Q: The target is a YopX protein domain-containing protein from a marine sediment metagenome.

Target sequence: MTPDCKGDYLPHIMYGGKMSYRRKDGAYFIWWEGVVSWCLSDELGMAETGHWIGEHMDVEGDYDPTMGATGIATVTEI

Starting antibody Fv, numbered sequentially along each chain: VH: QVQLQESGPGLVKPSETLSLTCTVSGYSITKYGGWNWIRQPFGKGLEWMGYIYYKGTKNFNPSLKNRVTISRDTSKNQFSLKLSSVTAADTAVYYCARVYLDARFDYWGQGTTVTVSS VL: DIQMTQSPSSLSASVGDRVTITCRASQDIYNNLNWYQQKPGKAPKLLIYYTSNLQSGVPSRFSGSGSGTDYTFTISSLQPEDIATYFCQQYGDGSFTFGGGTKLEIK

Computed backbone of the complex, before any changes:
Amino acid sequence: MTPDCKGDYLPHIMYGGKMSYRRKDGAYFIWWEGVVSWCLSDELGMAETGHWIGEHMDVEGDYDPTMGATGIATVTEI
Amino acid sequence: QVQLQESGPGLVKPSETLSLTCTVSGYSITKYGGWNWIRQPFGKGLEWMGYIYYKGTKNFNPSLKNRVTISRDTSKNQFSLKLSSVTAADTAVYYCARVYLDARFDYWGQGTTVTVSS
Amino acid sequence: DIQMTQSPSSLSASVGDRVTITCRASQDIYNNLNWYQQKPGKAPKLLIYYTSNLQSGVPSRFSGSGSGTDYTFTISSLQPEDIATYFCQQYGDGSFTFGGGTKLEIK
């Protein structure tokens, strides 16, 4: 996967009415985009560079790469 | 560089089906985005009609959901609206629009006027 | 579904004035609210997303705030080019509702 988004994600703050998650080193976030999907990106509420999108209501699942990111990211129980 | 353009008949008879197509250029409708129809009756506000997201998830305005169908043709990079059983109350400017993260409607077509008249 | 009440429906102000427009949702929308400008004959233009974030290229005189059910849009110093109708848009329930709009005129 590029960028490298692997790691453990911990509860962070509420965003868009759902809990967001932050990687242990603080470099990546998982957040609800507000309508139908979750975003995994290097900034909460922002996805200007390589990021992943999971079109599912639960945070767990597969996230497809976008904007130059590569590799499917799979999120399991947080 | 993303552009959306509505097309379809400008006049529809009462009780018939309104049918519009949005052609998208500069961006594939199979990439992330929600593909929406929004209408605006003359002198009134905007009314969201429904969407289809890039993986096929759909939702519709509850006040219209029994009359509205949204579909897409990925080979032509198009998505379409059908609104059944129209009346004069359905006369409006119809927009297609892309919605992005945080429900941002960032690209709109120029709008097409549809008049329902006998 | 979520109802959006926008006020006022019209507003007249002078260049340089502070302008405030409000939207009230029928239930909590968790800051899932955007603001748009629409000029006659044109499609809406996004100004502010997620309550308070300024869209790229939008002048800093535009701002937004709020939480829960109550949201506010402000123009800090009205300019002649700001003549337009302004709309809020909620996305807190997997669907979209626009406010009824505020027509802004310059005195």

A: All structures and binding outcomes here are computed predictions, not experimental findings.

Q: Do heavy-chain Y to H at position 32 and Y to Q at position 100 weaken binding?

A: Yes, greatly, by prediction. In the template, the best design so far, Y32 hydrogen-bonds to target E33 and lies against I53, while Y100 grazes E33, H51 and M67. The variant has no reliable pose, and neither mutation can be singled out.

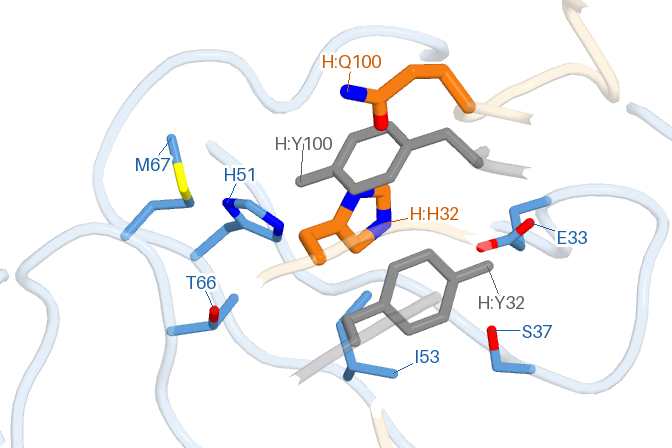
Heavy-chain Y to H at 32 and Y to Q at 100 (old side chains gray, new orange), with target E33, H51 and I53 in blue. In every panel, a dashed line is a polar contact in that particular model; the description keeps to bonds found in a majority of the models.

Q: What happens with heavy-chain Y to V at position 53 and T to K at position 57?

A: Predicted binding gets much weaker. Y53 covers target V35 and V36, and T57 hydrogen-bonds to E55. The new placement is uncertain, but valine offers less surface and lysine lacks threonine's hydroxyl.

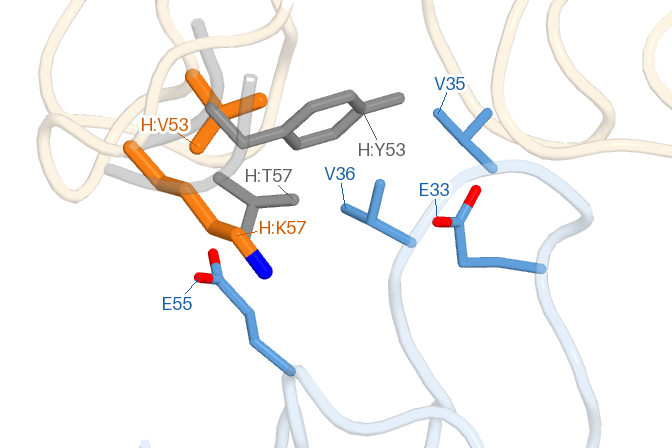
Heavy-chain Y to V at 53 and T to K at 57, with target V35, V36 and E55.

Q: How does light-chain Y to I at position 50 rank against the template?

A: Far below it in predicted binding. Y50 rests on target Y15 and G16 and hydrogen-bonds to the G16 backbone. Isoleucine has neither ring nor hydroxyl, which may explain why no dependable pose emerges.

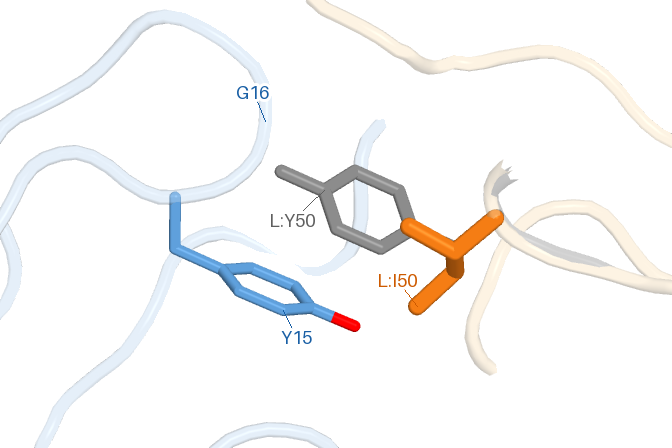
Light-chain Y to I at 50, overlaid on the template's pose, with target Y15 and G16.

Q: Do heavy-chain Y to F at position 51 and L to D at position 101 weaken binding?

A: Yes, the predicted loss is large. Y51 contacts target V35 and V36, and L101 nestles against W31, E33 and C39. The pose is unresolved, though a carboxylate seems ill suited to a largely nonpolar patch beside a glutamate.

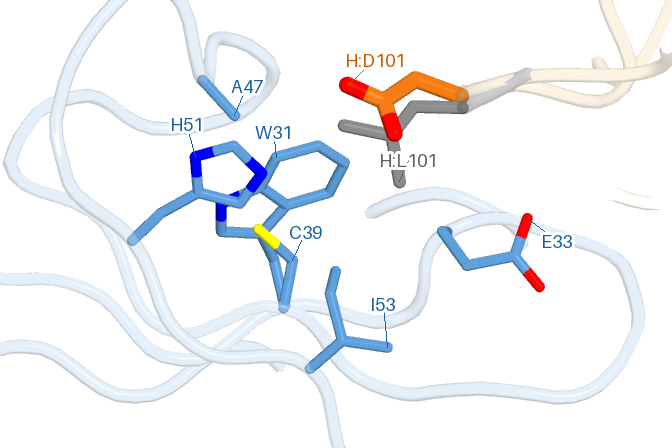
Heavy-chain L to D at 101, overlaid on the template's pose, with target W31, E33 and C39.

Q: What happens with light-chain G to P at position 94?

A: Modelled binding weakens. Both residues only brush target V35, but heavy-chain contacts shift: Y51 loses V36, K55 stops packing against E55, and Y53 trades V35 for S37 and E55. Proline's rigidity may be felt across the interface.

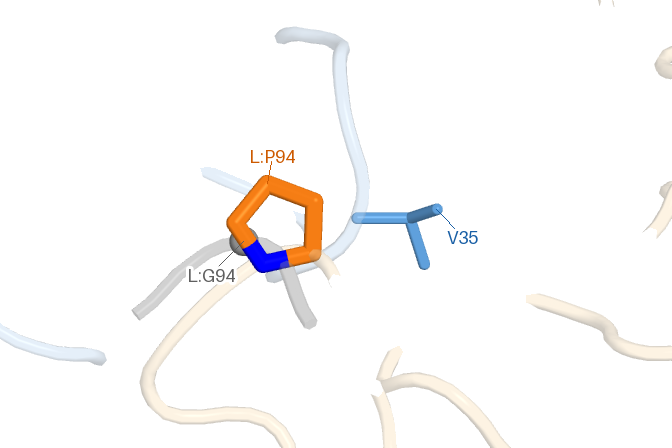
Light-chain G to P at 94, with target V35.

Q: Where does heavy-chain Y to F at position 53 rank?

A: Below the template, by prediction. Phenylalanine keeps the ring that covers target V35 and V36, yet its pose is uncertain. The hydroxyl seems to matter, though the template's contacts don't show why.

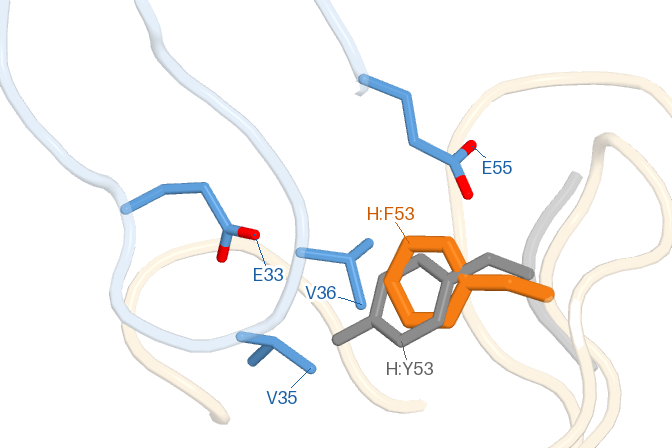
Heavy-chain Y to F at 53, with target V35 and V36.

Q: Do heavy-chain T to P at position 57 and light-chain Y to R at position 50 weaken binding?

A: Yes, sharply, in the model, leaving no trustworthy pose. Proline lacks the hydroxyl and backbone NH that threonine can offer target E55, and arginine removes the ring from Y15 and G16. Either could be responsible.

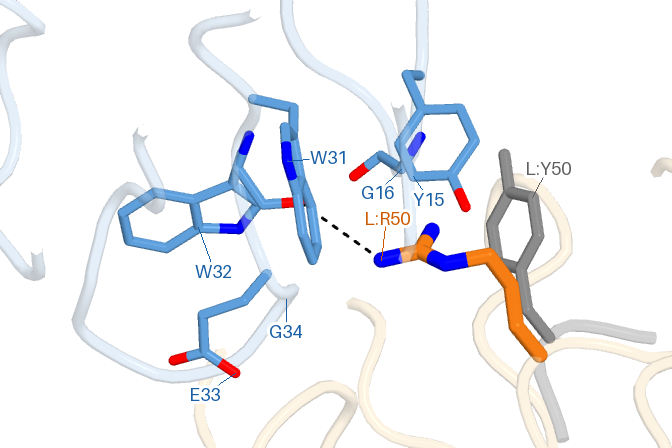
Light-chain Y to R at 50, with target Y15 and G16.

Q: What happens with light-chain Y to N at position 30 and N to D at position 32?

A: Predicted binding drops. They still touch target G17 and G16, respectively, but the hydrogen bond from 32 to the G16 backbone disappears, plausibly because aspartate cannot donate one.

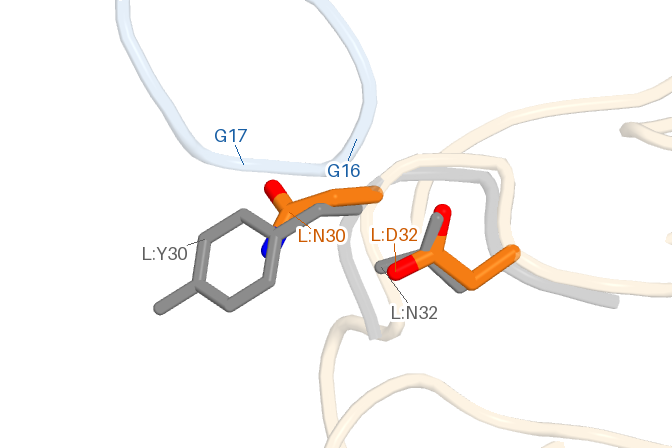
Light-chain Y to N at 30 and N to D at 32, with target G16 and G17.

Q: How do light-chain Y to F at position 91 and G to L at position 94 rank?

A: Far below the template in the predictions, with no settled pose. Y91 lies against target G34 and V35. As with proline, replacing G94 may disturb this loop, though the lost hydroxyl could also count.

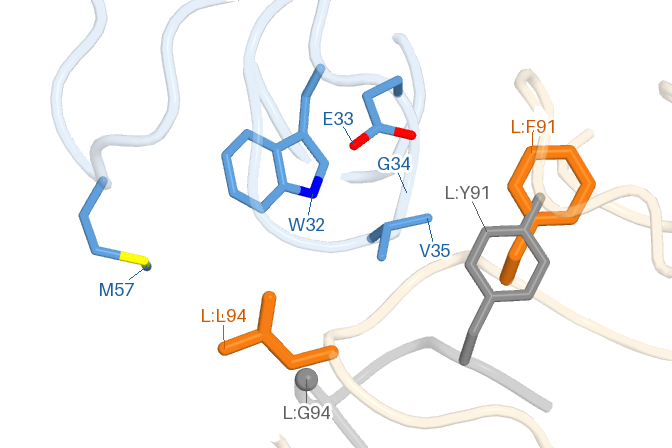
Light-chain Y to F at 91 and G to L at 94, with target G34 and V35.

Q: Do heavy-chain Y to K at position 54 and F to L at position 105 weaken binding?

A: No, predicted binding is much stronger, and this becomes the template. Y54 lies against target I53, whereas K54 forms a salt bridge with D64 and a backbone hydrogen bond with E55. Neighboring K55 also gains a backbone bond to E55. A positive charge plausibly suits this acidic patch, but L105, despite making no steady target contact, may contribute.

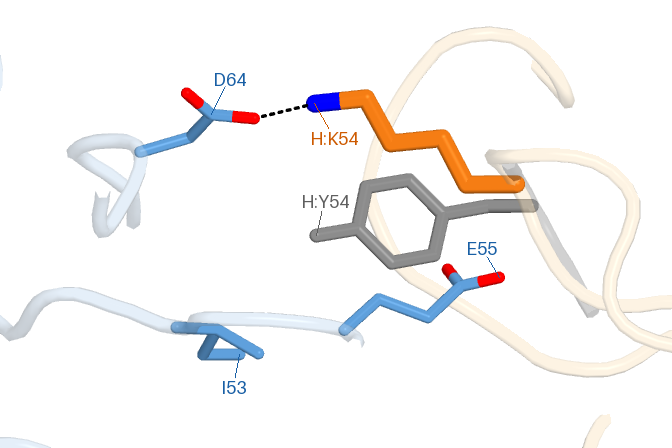
Heavy-chain Y to K at 54, with target I53, E55 and D64.

Q: What happens with heavy-chain Y to V at position 51 and K to R at position 55?

A: Computed binding falls steeply, and the placement becomes unreliable. Valine removes the ring from target V35 and V36. Arginine keeps the charge, but may fit E55 and D64 less well than lysine.

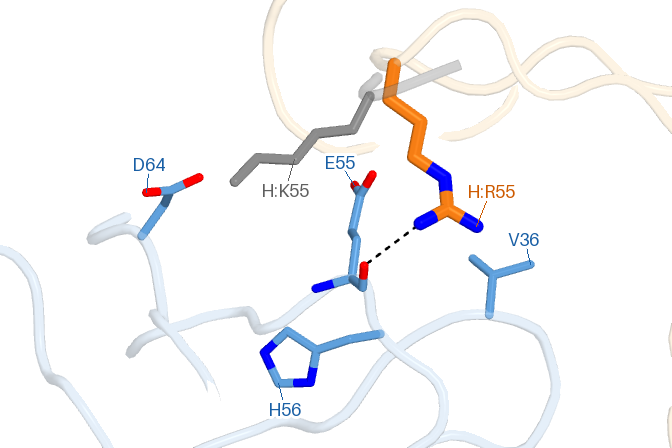
Heavy-chain K to R at 55, with target E55 and D64.

Q: Where does heavy-chain D to N at position 102 rank?

A: Above the template in predicted binding, so it is carried forward. Asparagine keeps the hydrogen bonds to target Y15 and E33 and adds one to the E33 backbone. Its amide can donate where aspartate cannot, and removing a negative charge near E33 probably helps.

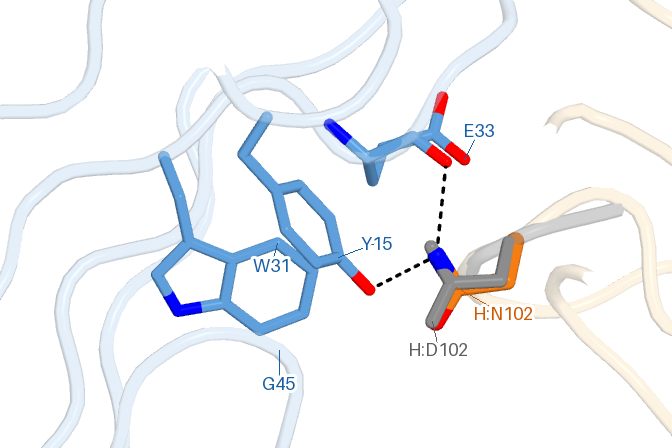
Heavy-chain D to N at 102, with target Y15 and E33.

Q: Do heavy-chain Y to H at position 100 and light-chain F to W at position 96 weaken binding?

A: Yes, the model makes it far weaker. Y100 skims target E33, H51, I53 and T66, while histidine reaches only E33. W96 keeps phenylalanine's contact with V35, but light-chain Y91 loses its own, perhaps through crowding.

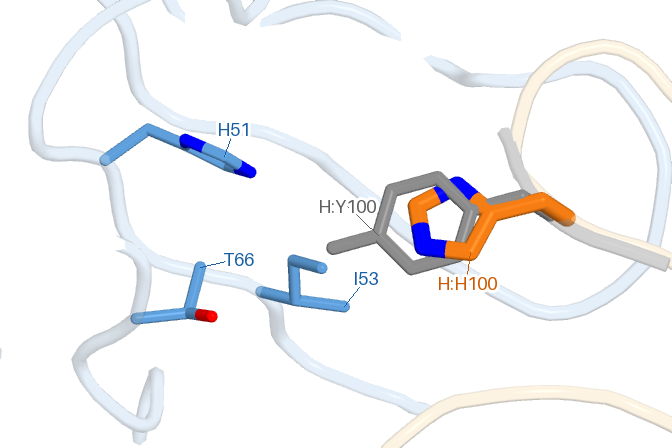
Heavy-chain Y to H at 100, with target H51, I53 and T66.

Q: What happens with heavy-chain Y to M at position 51 and light-chain Y to F at position 50?

A: Binding is predicted to weaken. M51 holds target V35 but loses V36. F50 still rests on Y15 and G16 but, lacking a hydroxyl, loses the hydrogen bond to G16. Heavy-chain N102's added bond also goes.

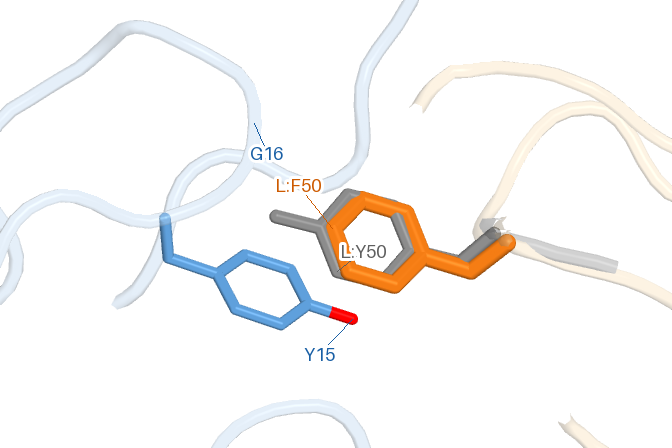
Light-chain Y to F at 50, with target Y15 and G16.

Q: How do heavy-chain Y to L at position 51 and Y to S at position 100 rank?

A: Far below the template, as modelled. L51 only grazes target V35, S100 only E33, and heavy-chain Y32 and Y53 lose S37 and V35, respectively. The smaller side chains probably cannot span these surfaces.

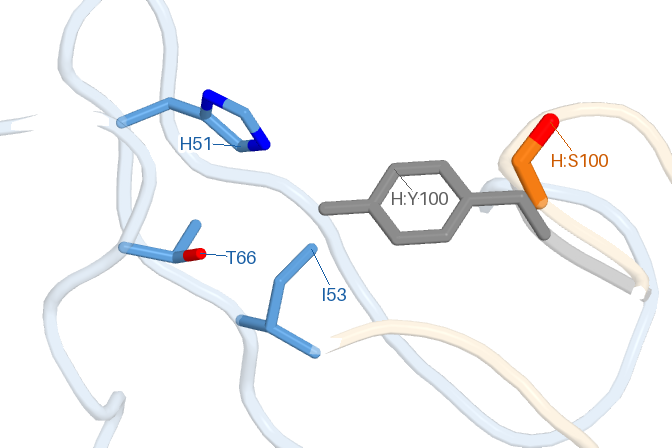
Heavy-chain Y to S at 100, with target H51, I53 and T66.

Q: Do heavy-chain N to L at position 102 and A to G at position 103 weaken binding?

A: No, predicted binding is about unchanged, and the template stays. Leucine loses asparagine's side-chain hydrogen bonds but keeps its backbone ones and packs against target Y15, W31 and E33, which may compensate. G103, like alanine, just brushes E33 and V35.

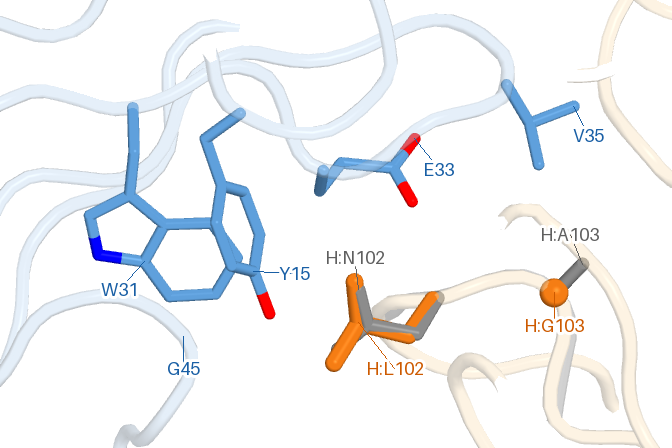
Heavy-chain N to L at 102 and A to G at 103, with target Y15, W31 and E33.

Q: What happens with heavy-chain G to A at position 33 and V to P at position 99?

A: Predicted binding improves, and both join the template. Neither position steadily touches the target, before or after. Heavy-chain Y100 settles against target I53 while L101 leaves it, and two other contacts lapse. Stiffer loops might help, but the contacts alone don't explain the gain.

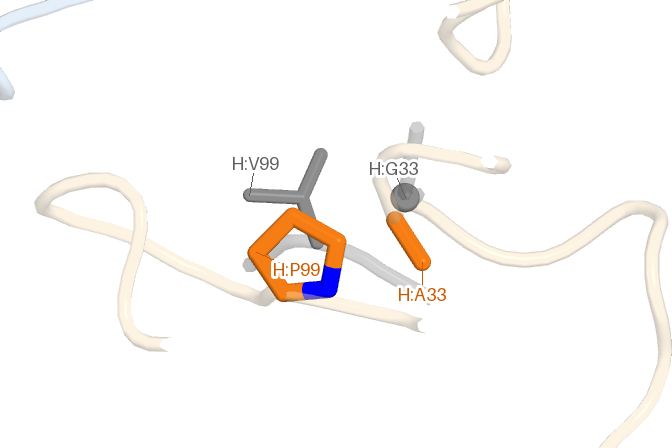
Heavy-chain G to A at 33 and V to P at 99, with no target residue close enough to draw.

Q: Where do heavy-chain N to D at position 102 and light-chain Y to K at position 49 rank?

A: Below the template, by prediction. D102 loses the side-chain hydrogen bonds and puts a negative charge beside target E33, consistent with the earlier preference for asparagine. K49, in the framework, loses tyrosine's faint contact with M46.

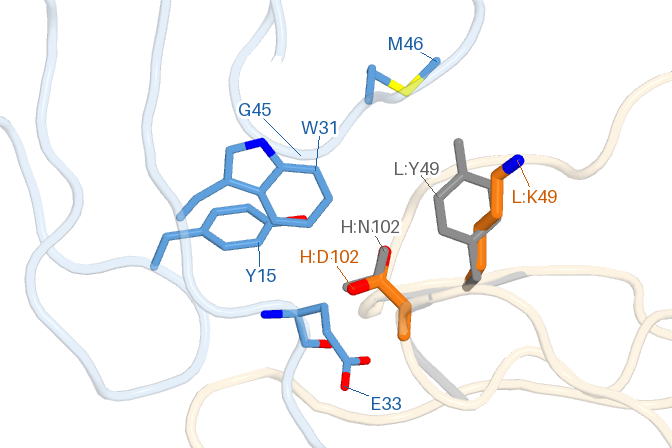
Heavy-chain N to D at 102 and light-chain Y to K at 49, with target Y15, E33 and M46.

Q: Which design is best overall?

A: The one carrying heavy-chain A33, K54, P99, N102 and L105. It has a confidently modelled interface and is predicted to bind far better than the start.

Final sequence: VH: QVQLQESGPGLVKPSETLSLTCTVSGYSITKYAGWNWIRQPFGKGLEWMGYIYKKGTKNFNPSLKNRVTISRDTSKNQFSLKLSSVTAADTAVYYCARPYLNARLDYWGQGTTVTVSS VL: DIQMTQSPSSLSASVGDRVTITCRASQDIYNNLNWYQQKPGKAPKLLIYYTSNLQSGVPSRFSGSGSGTDYTFTISSLQPEDIATYFCQQYGDGSFTFGGGTKLEIK

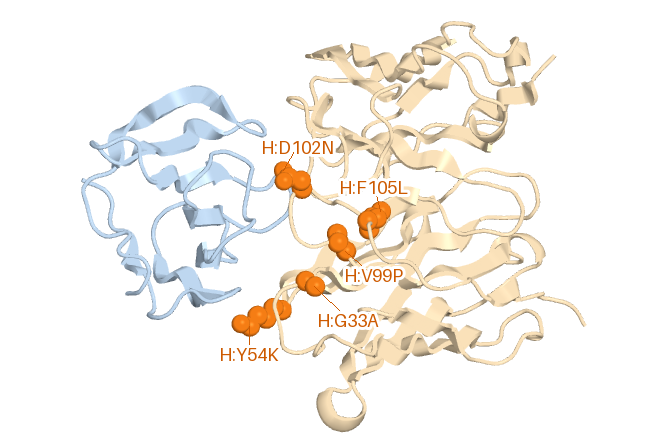
The final complex, target pale blue and binder pale orange, with changed side chains as orange spheres.

Q: What does this target want from a binder?

A: The predictions favor aromatic cover for target G34, V35 and V36, from heavy-chain Y51 and Y53 and light-chain Y91 and F96. Around target Y15, G16 and G17, they favor light-chain Y30, N32 and Y50, the last two hydrogen-bonding to the G16 backbone.

At acidic E55 and D64, they favor heavy-chain K54, K55 and T57, although only K55 keeps its salt bridge in the final model. Heavy-chain Y32 and Y100 cover target I53, also hydrogen-bonding to S37 and H51, respectively. Near target W31 and E33, heavy-chain 101 suits leucine and 102 an uncharged residue, with A33 and P99 possibly shaping the loops.

They disfavor negative charge near target E33 or G16, smaller replacements for these tyrosines, and replacing light-chain G94. Many of these mutations come in pairs, so their individual effects remain uncertain.